The starting design is a 120-residue nanobody set against a putative pre-16S rRNA nuclease from unclassified Candidatus Saccharibacteria, possibly one domain of that protein. All structures and effects on binding described here are computed, not measured.

Target: MIRIVMILAIDWGKKRMGCARADARARLPEPFGSFVHDDDIFQQIRSTVKAQQVGIIVVGLPRNMSGEETRQSREVRRFVAELKNQLQCPIVLQDETLTSHYTGELRQRFPHADTDSLAATLILGDYLQSI

Starting design: EVQLVESGGGLVQAGGSLRLSCAASGFTVSTNIMTWYRQAPGKEREWVAAILRDGDTQYADSVKGRFTISRDNSKNTVYLQMNSLKPEDTAVYYCNVYYPTRSGALLEYWGQGTQVTVSS

Predicted starting complex, target first:
Amino acid sequence: MIRIVMILAIDWGKKRMGCARADARARLPEPFGSFVHDDDIFQQIRSTVKAQQVGIIVVGLPRNMSGEETRQSREVRRFVAELKNQLQCPIVLQDETLTSHYTGELRQRFPHADTDSLAATLILGDYLQSI
Amino acid sequence: EVQLVESGGGLVQAGGSLRLSCAASGFTVSTNIMTWYRQAPGKEREWVAAILRDGDTQYADSVKGRFTISRDNSKNTVYLQMNSLKPEDTAVYYCNVYYPTRSGALLEYWGQGTQVTVSS
């Protein structure tokens, strides 16, 4: 049986998280809003995964200019560890090194998208190119 | 043509072990996310385990420590080693692949399934 699967990408942030999605019809990743990072964040993600029929979650893993993990990378890994406990689908870590300069082109294509959702769109684009 | 064929199911006593196989054709297992799901009668399909392209493995809480997903790339086959089996593990087990297209879309394929029955 064949069906189309949605991919959700998350740009983790201490106060907010950006989201992006991709489906077969879009052919390109697109921004999909953002969440406030509060006590309800995992419930909000679970609801989105169910509503969008998400089959894979991609979470950005920040690295410094030398390619090394940072303090934020450790926070992302703790978030992902809990996400794995809360969700029943594969969760992929996608390195964010060297990808951020595309933001200008995405702003032109999605002029009303918030900055966090555009960052998630870059993460998803990089993941899709890597597979 | 993408094809997945599960085998290795059967009847086993609680506490026993089984090893399931998923032979894949039409694509390469090592370059794709490979997943096991299960479905008990009257229940929704439940995710069990995944092996990612980089070899990272992930498990549902209900099977952690008892089940191990692995792959043999030379045989283009994914395995699920199931130990310390419980009656609640009784289900049809399906192997699954998310197969990406150039546009970024993922298509979900899964096989016909193999029955696992755990008697108390």

Numbering is sequential along each chain, and residues are the binder's unless assigned to the target. CDR3 runs along the target's N-terminal strand, with Leu106 and Glu108 forming backbone hydrogen bonds to target Val5 and Arg3. Ile33, Trp47 and Ala50 cover the target's Gln88–Pro90 loop, while Asp56 and Gln58 meet target Lys84. Each mutant is made from and compared with the template, the best design so far.

## Mutant 1

With leucine in place of Tyr98 and alanine in place of Glu108, predicted affinity is far lower. In the template, Tyr98 lies against target Val5 and Ile56, and Glu108 also touches that valine. Both swaps shrink side chains around one hydrophobic patch, but the mutant has no reliable pose to show which matters.

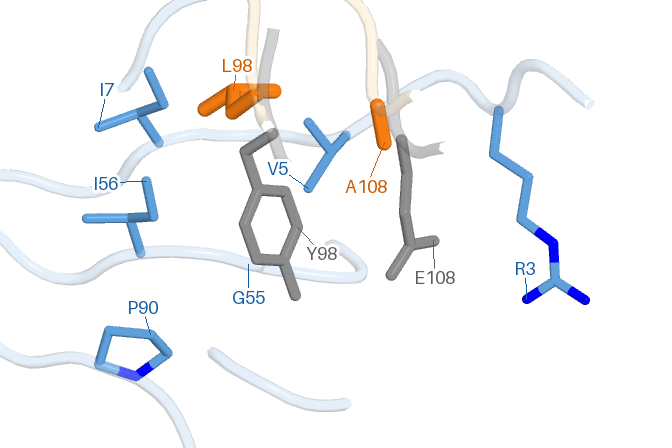
Leucine at 98 and alanine at 108 near target Arg3, Val5 and Ile56, with old side chains gray, new ones orange and target residues blue. Throughout, dashed lines are the polar contacts of just the one model drawn; only those that persist from model to model count as bonds in the text.

## Mutant 2

Asparagine in place of Arg53 and arginine in place of Tyr98 score below the template. Arg53 hydrogen-bonds to the backbone of target Ser130 and touches target Ile131. The mutant's placement is uncertain; asparagine may be too short for those contacts, and a charge at 98 probably suits the nonpolar patch poorly.

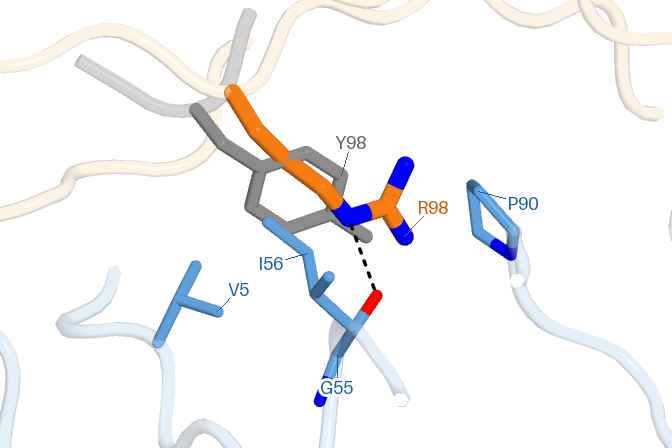
Arginine at 98 near target Val5 and Ile56.

## Mutant 3

Alanine in place of Thr35 and threonine in place of Leu106 give a far lower predicted affinity. Thr35 only grazes target Pro90, whereas Leu106 rests against target Ile7 and Ile131. Losing that hydrophobic reach is the likelier cause, although the mutant cannot be placed with confidence.

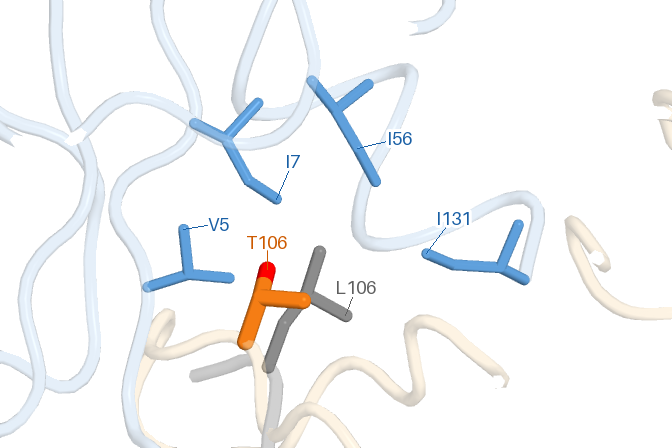
Threonine at 106 near target Val5, Ile7 and Ile131.

## Mutant 4

Glycine in place of Ala105 and histidine in place of Tyr109 leave predicted affinity about the same, and the template stays. Glycine gives up a marginal contact with target Ala24. Histidine meets target Ile2 as tyrosine does, suggesting that a smaller ring serves here.

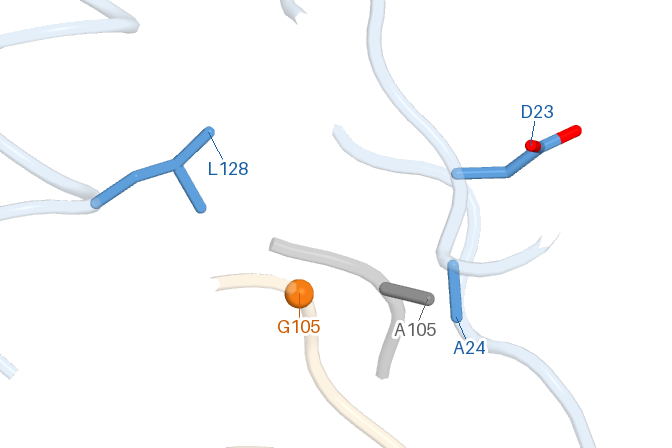
Glycine at 105 near target Asp23 and Ala24.

## Mutant 5

With glutamate in place of Ser103 and methionine in place of Ala105, the mutant scores level with the template and is not kept. Neither residue at 103 holds a steady contact. Methionine reaches target Ile4, but this added hydrophobic contact brings the pair no evident gain.

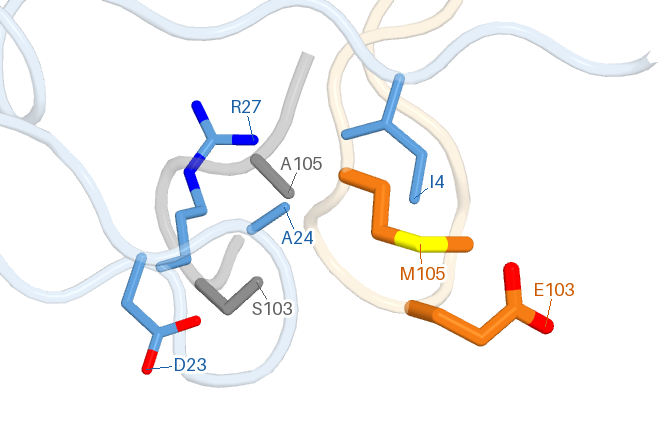
Glutamate at 103 and methionine at 105 near target Ile4, Ala24 and Arg27.

## Mutant 6

Serine in place of Leu106 and phenylalanine in place of Leu107 score far below the template. The leucines lie along the target strand, with Leu107 against target Ile2 and Ile4. No dependable pose emerges; serine removes nonpolar surface, and phenylalanine may fit poorly between the isoleucines.

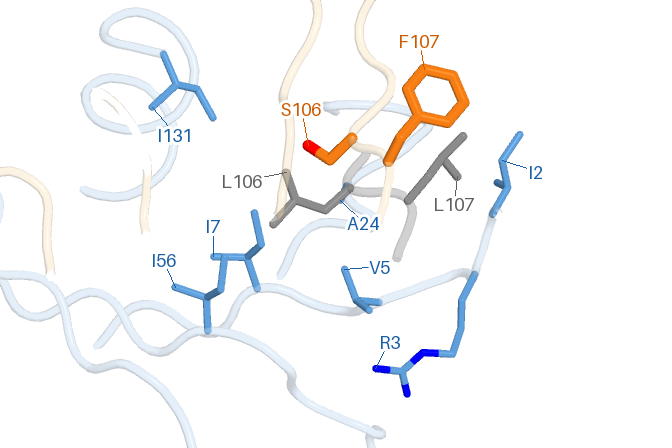
Serine at 106 and phenylalanine at 107 near target Ile2, Val5 and Ile7.

## Mutant 7

Isoleucine in place of Ala50 and tryptophan in place of Leu106 leave predicted affinity far lower. Ala50 sits against target Pro90, and Leu106 against target Ile7 and Ile131. Both swaps add bulk where the surfaces already meet, so crowding is plausible, though the mutant's pose is unresolved.

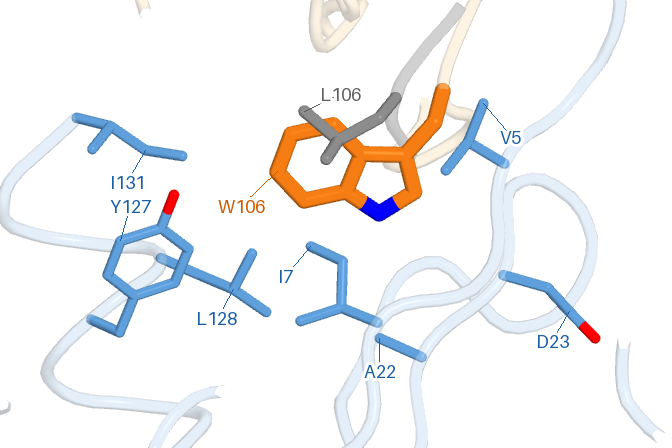
Tryptophan at 106, laid onto the template's pose, near target Ile7, Tyr127 and Ile131.

## Mutant 8

Predicted affinity is lower with valine in place of Arg53 and histidine in place of Tyr98. Valine cannot supply arginine's hydrogen bond to target Ser130, and histidine offers target Val5 and Ile56 a smaller, more polar ring. Either could contribute, and the model settles on no clear arrangement.

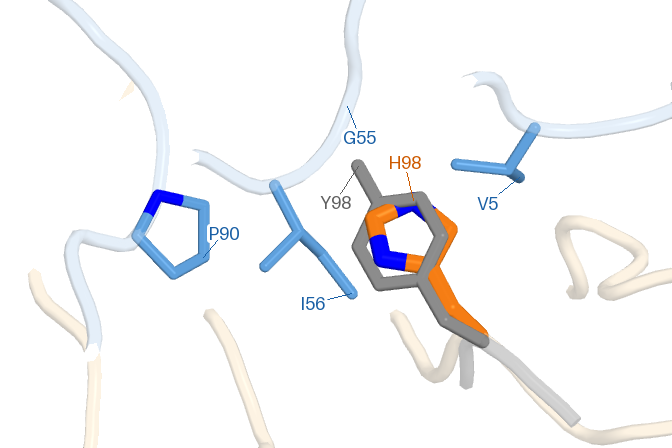
Histidine at 98 near target Val5 and Ile56.

## Mutant 9

Serine in place of Asp56 and histidine in place of Tyr109 score below the template. Serine loses the salt bridge to target Lys84, while histidine keeps the contact with target Ile2. Since His109 is tolerated in mutant 4, the missing charge pair is the probable cause.

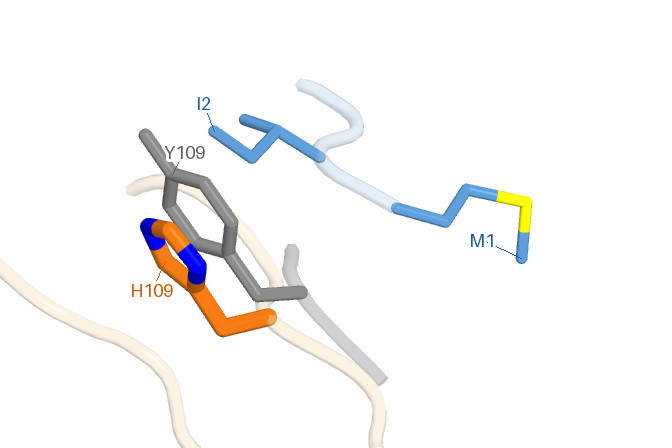
Histidine at 109 near target Met1 and Ile2.

## Mutant 10

With alanine in place of Arg53 and aspartate in place of Leu107, predicted affinity is lower. Alanine removes the side chain that reaches target Ser130, and aspartate would bring a charge against target Ile2 and Ile4. The pose is uncertain, and the two effects cannot be separated.

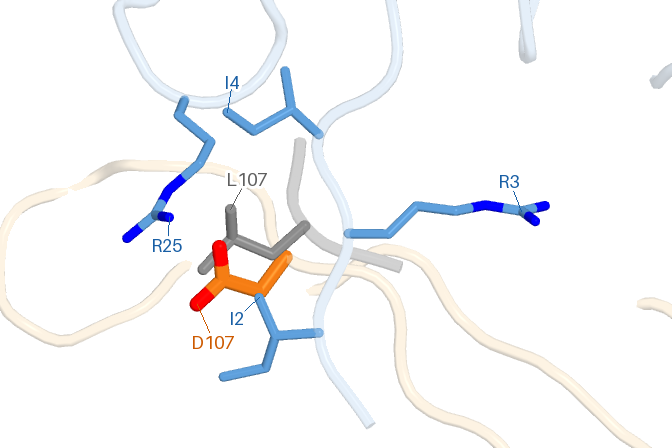
Aspartate at 107 near target Ile2 and Ile4.

## Mutant 11

Tyrosine in place of Gln58 and aspartate in place of Glu108 fall far below the template in predicted affinity. Gln58 lies against target Lys84 and hydrogen-bonds to the backbone of target Ile91, a fit that a rigid ring may not reproduce. Aspartate, which tends to disfavor strands, could disturb pairing with target Arg3. No trustworthy pose tests either idea.

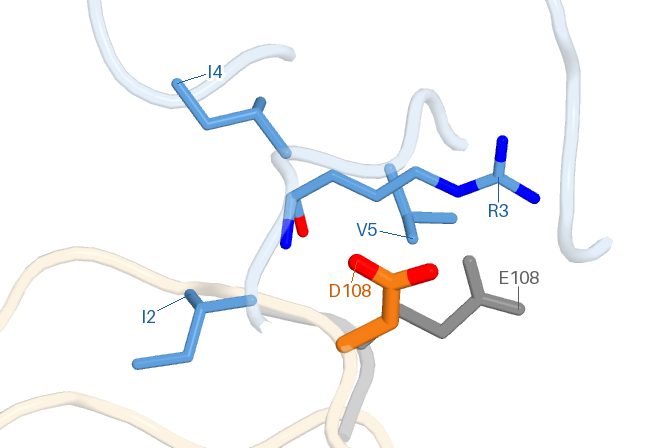
Aspartate at 108, laid onto the template's pose, near target Arg3 and Val5.

## Mutant 12

Asparagine in place of Thr31 and proline in place of Ala105 score above the template, and both are carried forward. Position 31 has no lasting contact before or after. Proline rests against target Ile4, and Thr101 gains a backbone hydrogen bond to target Arg27. Methionine also reaches that isoleucine in mutant 5 without benefit, so proline may help by stiffening the loop, though neither swap is tested alone.

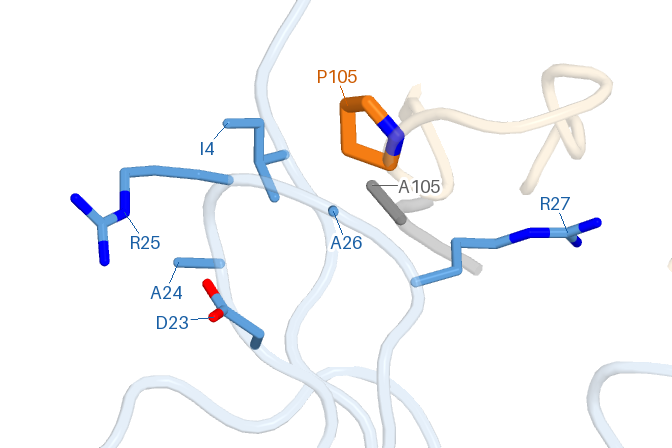
Proline at 105 near target Ile4, Arg25 and Arg27.

## Mutant 13

With tryptophan in place of Tyr98 and phenylalanine in place of Tyr109, predicted affinity is far lower. Tryptophan keeps target Val5 and Ile56 but loses target Pro90, which Tyr98 touches in this template, and phenylalanine leaves target Ile2. Pro105 loses target Ile4, and the backbone hydrogen bond of Leu106 moves from target Val5 to target Ala24. CDR3 appears to slip along its binding site.

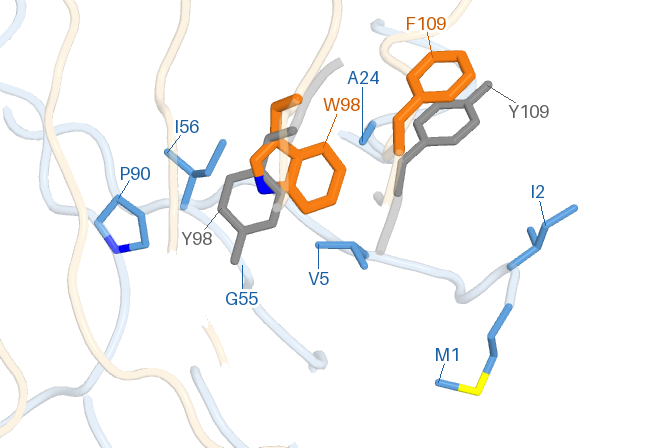
Tryptophan at 98 and phenylalanine at 109 near target Ile2, Val5 and Ile56.

## Mutant 14

Valine in place of Thr35 and arginine in place of Thr57 give higher predicted affinity, and this mutant becomes the template. Valine brushes target Pro90 as threonine does, and position 57 stays clear of the target. Trp47 gains target Pro90 and Trp110 gains target Ile2 and Arg3, while Glu108 loses target Val5. The swapped residues' own contacts do not explain the gain, which may reflect a small reseating.

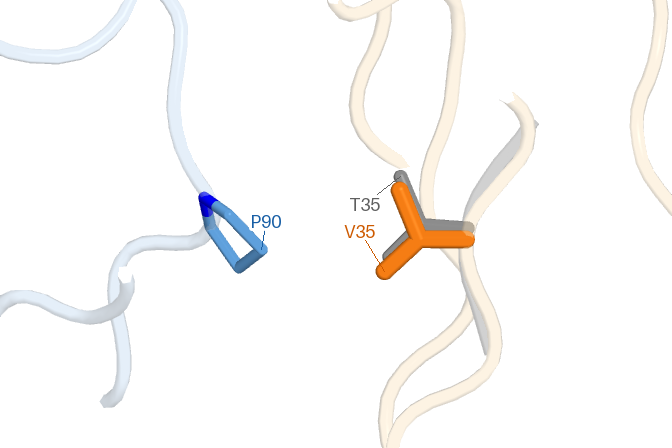
Valine at 35 near target Pro90.

## Mutant 15

Methionine in place of Ile33 and arginine in place of Leu106 score far below the template. Ile33 here touches target Ile56 and Pro90, and Leu106 touches target Val5 and Ile7. The mutant has no settled pose, but a charge among these hydrophobic residues is probably costly.

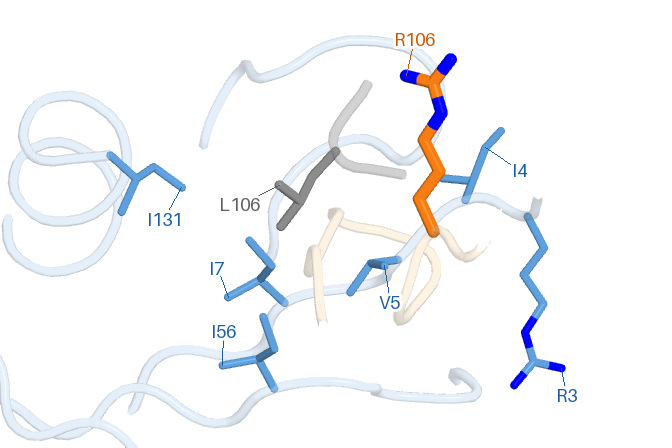
Arginine at 106, laid onto the template's pose, near target Val5 and Ile7.

## Mutant 16

Predicted affinity is higher with lysine in place of Arg53 and alanine in place of Glu108, and both swaps are kept. Lysine gives up target Ser130 and Ile131. Alanine loses the salt bridge that Glu108 makes with target Arg3 in this template but keeps the backbone hydrogen bond. Lys64 and Tyr98 gain hydrogen bonds to the backbones of target Lys84 and Gly55, respectively, which may outweigh these losses and the departure of Ile33 and Tyr98 from target Pro90. In hindsight, position 98 is the likelier problem in mutants 1, 2 and 8.

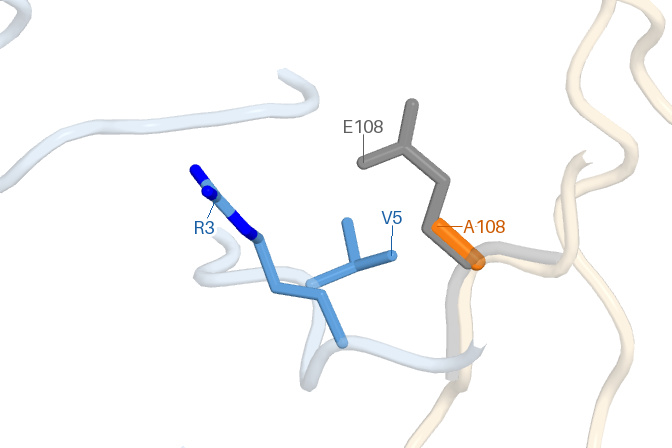
Alanine at 108 near target Arg3 and Val5.

## Mutant 17

Valine in place of Pro100 and glycine in place of Ser103 bring a far lower predicted affinity. Valine retains proline's contact with target Ile131, and glycine drops a faint one with target Arg27. Tyr98 loses packing against target Gly55, and Leu106 loses target Ile7 and its backbone hydrogen bond to target Val5. Both swaps add flexibility, which may loosen CDR3 from the strand.

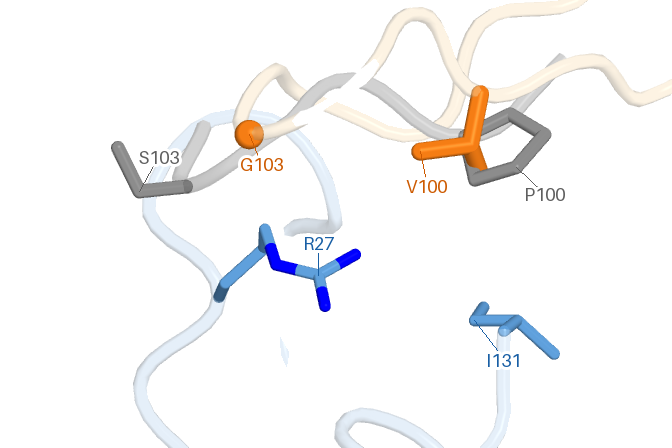
Valine at 100 and glycine at 103 near target Arg27 and Ile131.

## Mutant 18

With alanine in place of Leu52 and valine in place of Ser103, the mutant scores far below the template. Leu52 covers target Val92, whereas Ser103 only skims target Arg27. The mutant's position is poorly defined, so lost hydrophobic cover and an altered CDR3 shape both remain possible causes.

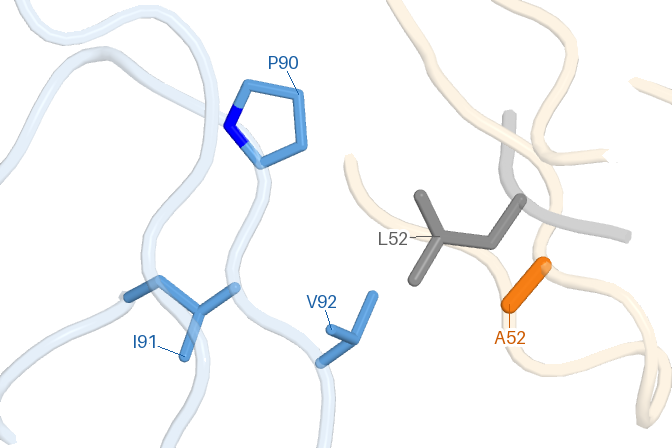
Alanine at 52 near target Pro90, Ile91 and Val92.

## The final design

Mutant 16 is the best overall, with a confidently modelled interface and a predicted affinity far higher than the starting design's. It carries Asn31, Val35, Lys53, Arg57, Pro105 and Ala108.

Final design: EVQLVESGGGLVQAGGSLRLSCAASGFTVSNNIMVWYRQAPGKEREWVAAILKDGDRQYADSVKGRFTISRDNSKNTVYLQMNSLKPEDTAVYYCNVYYPTRSGPLLAYWGQGTQVTVSS

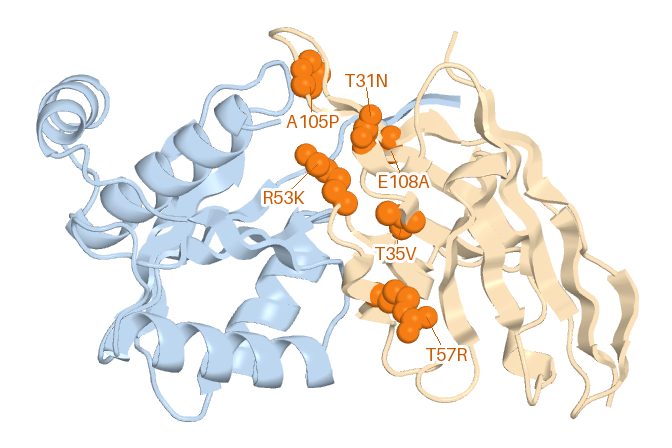
The final complex, with the target pale blue, the binder pale orange and the side chains changed from the start as orange spheres.

## What the target wants

The predictions favor a CDR3 paired with the target's N-terminal strand through the backbones of residues 106, 108 and 110. Leucines at 106 and 107 cover target Ile2, Ile4, Val5 and Ile7, and tyrosine at 98 combines hydrophobic packing with a hydrogen bond to target Gly55. Prolines at 100 and 105 may hold the loop in shape. Alanine suffices at 108, and tyrosine or histidine serves at 109.

Across target residues 84–92, the models favor aromatic Trp47 and small Ala50 against the proline, hydrophobic Leu52 against the valine, acidic Asp56 opposite the lysine, and Gln58 as a hydrogen-bond partner.

Because every mutant carries two swaps, the cautions are inferences: avoid replacing Tyr98, putting polar, charged or bulkier residues at 106 and 107, removing the charge at 56, or loosening CDR3. One possible liability remains untested, as Arg45 sits close to the like-charged target Arg3.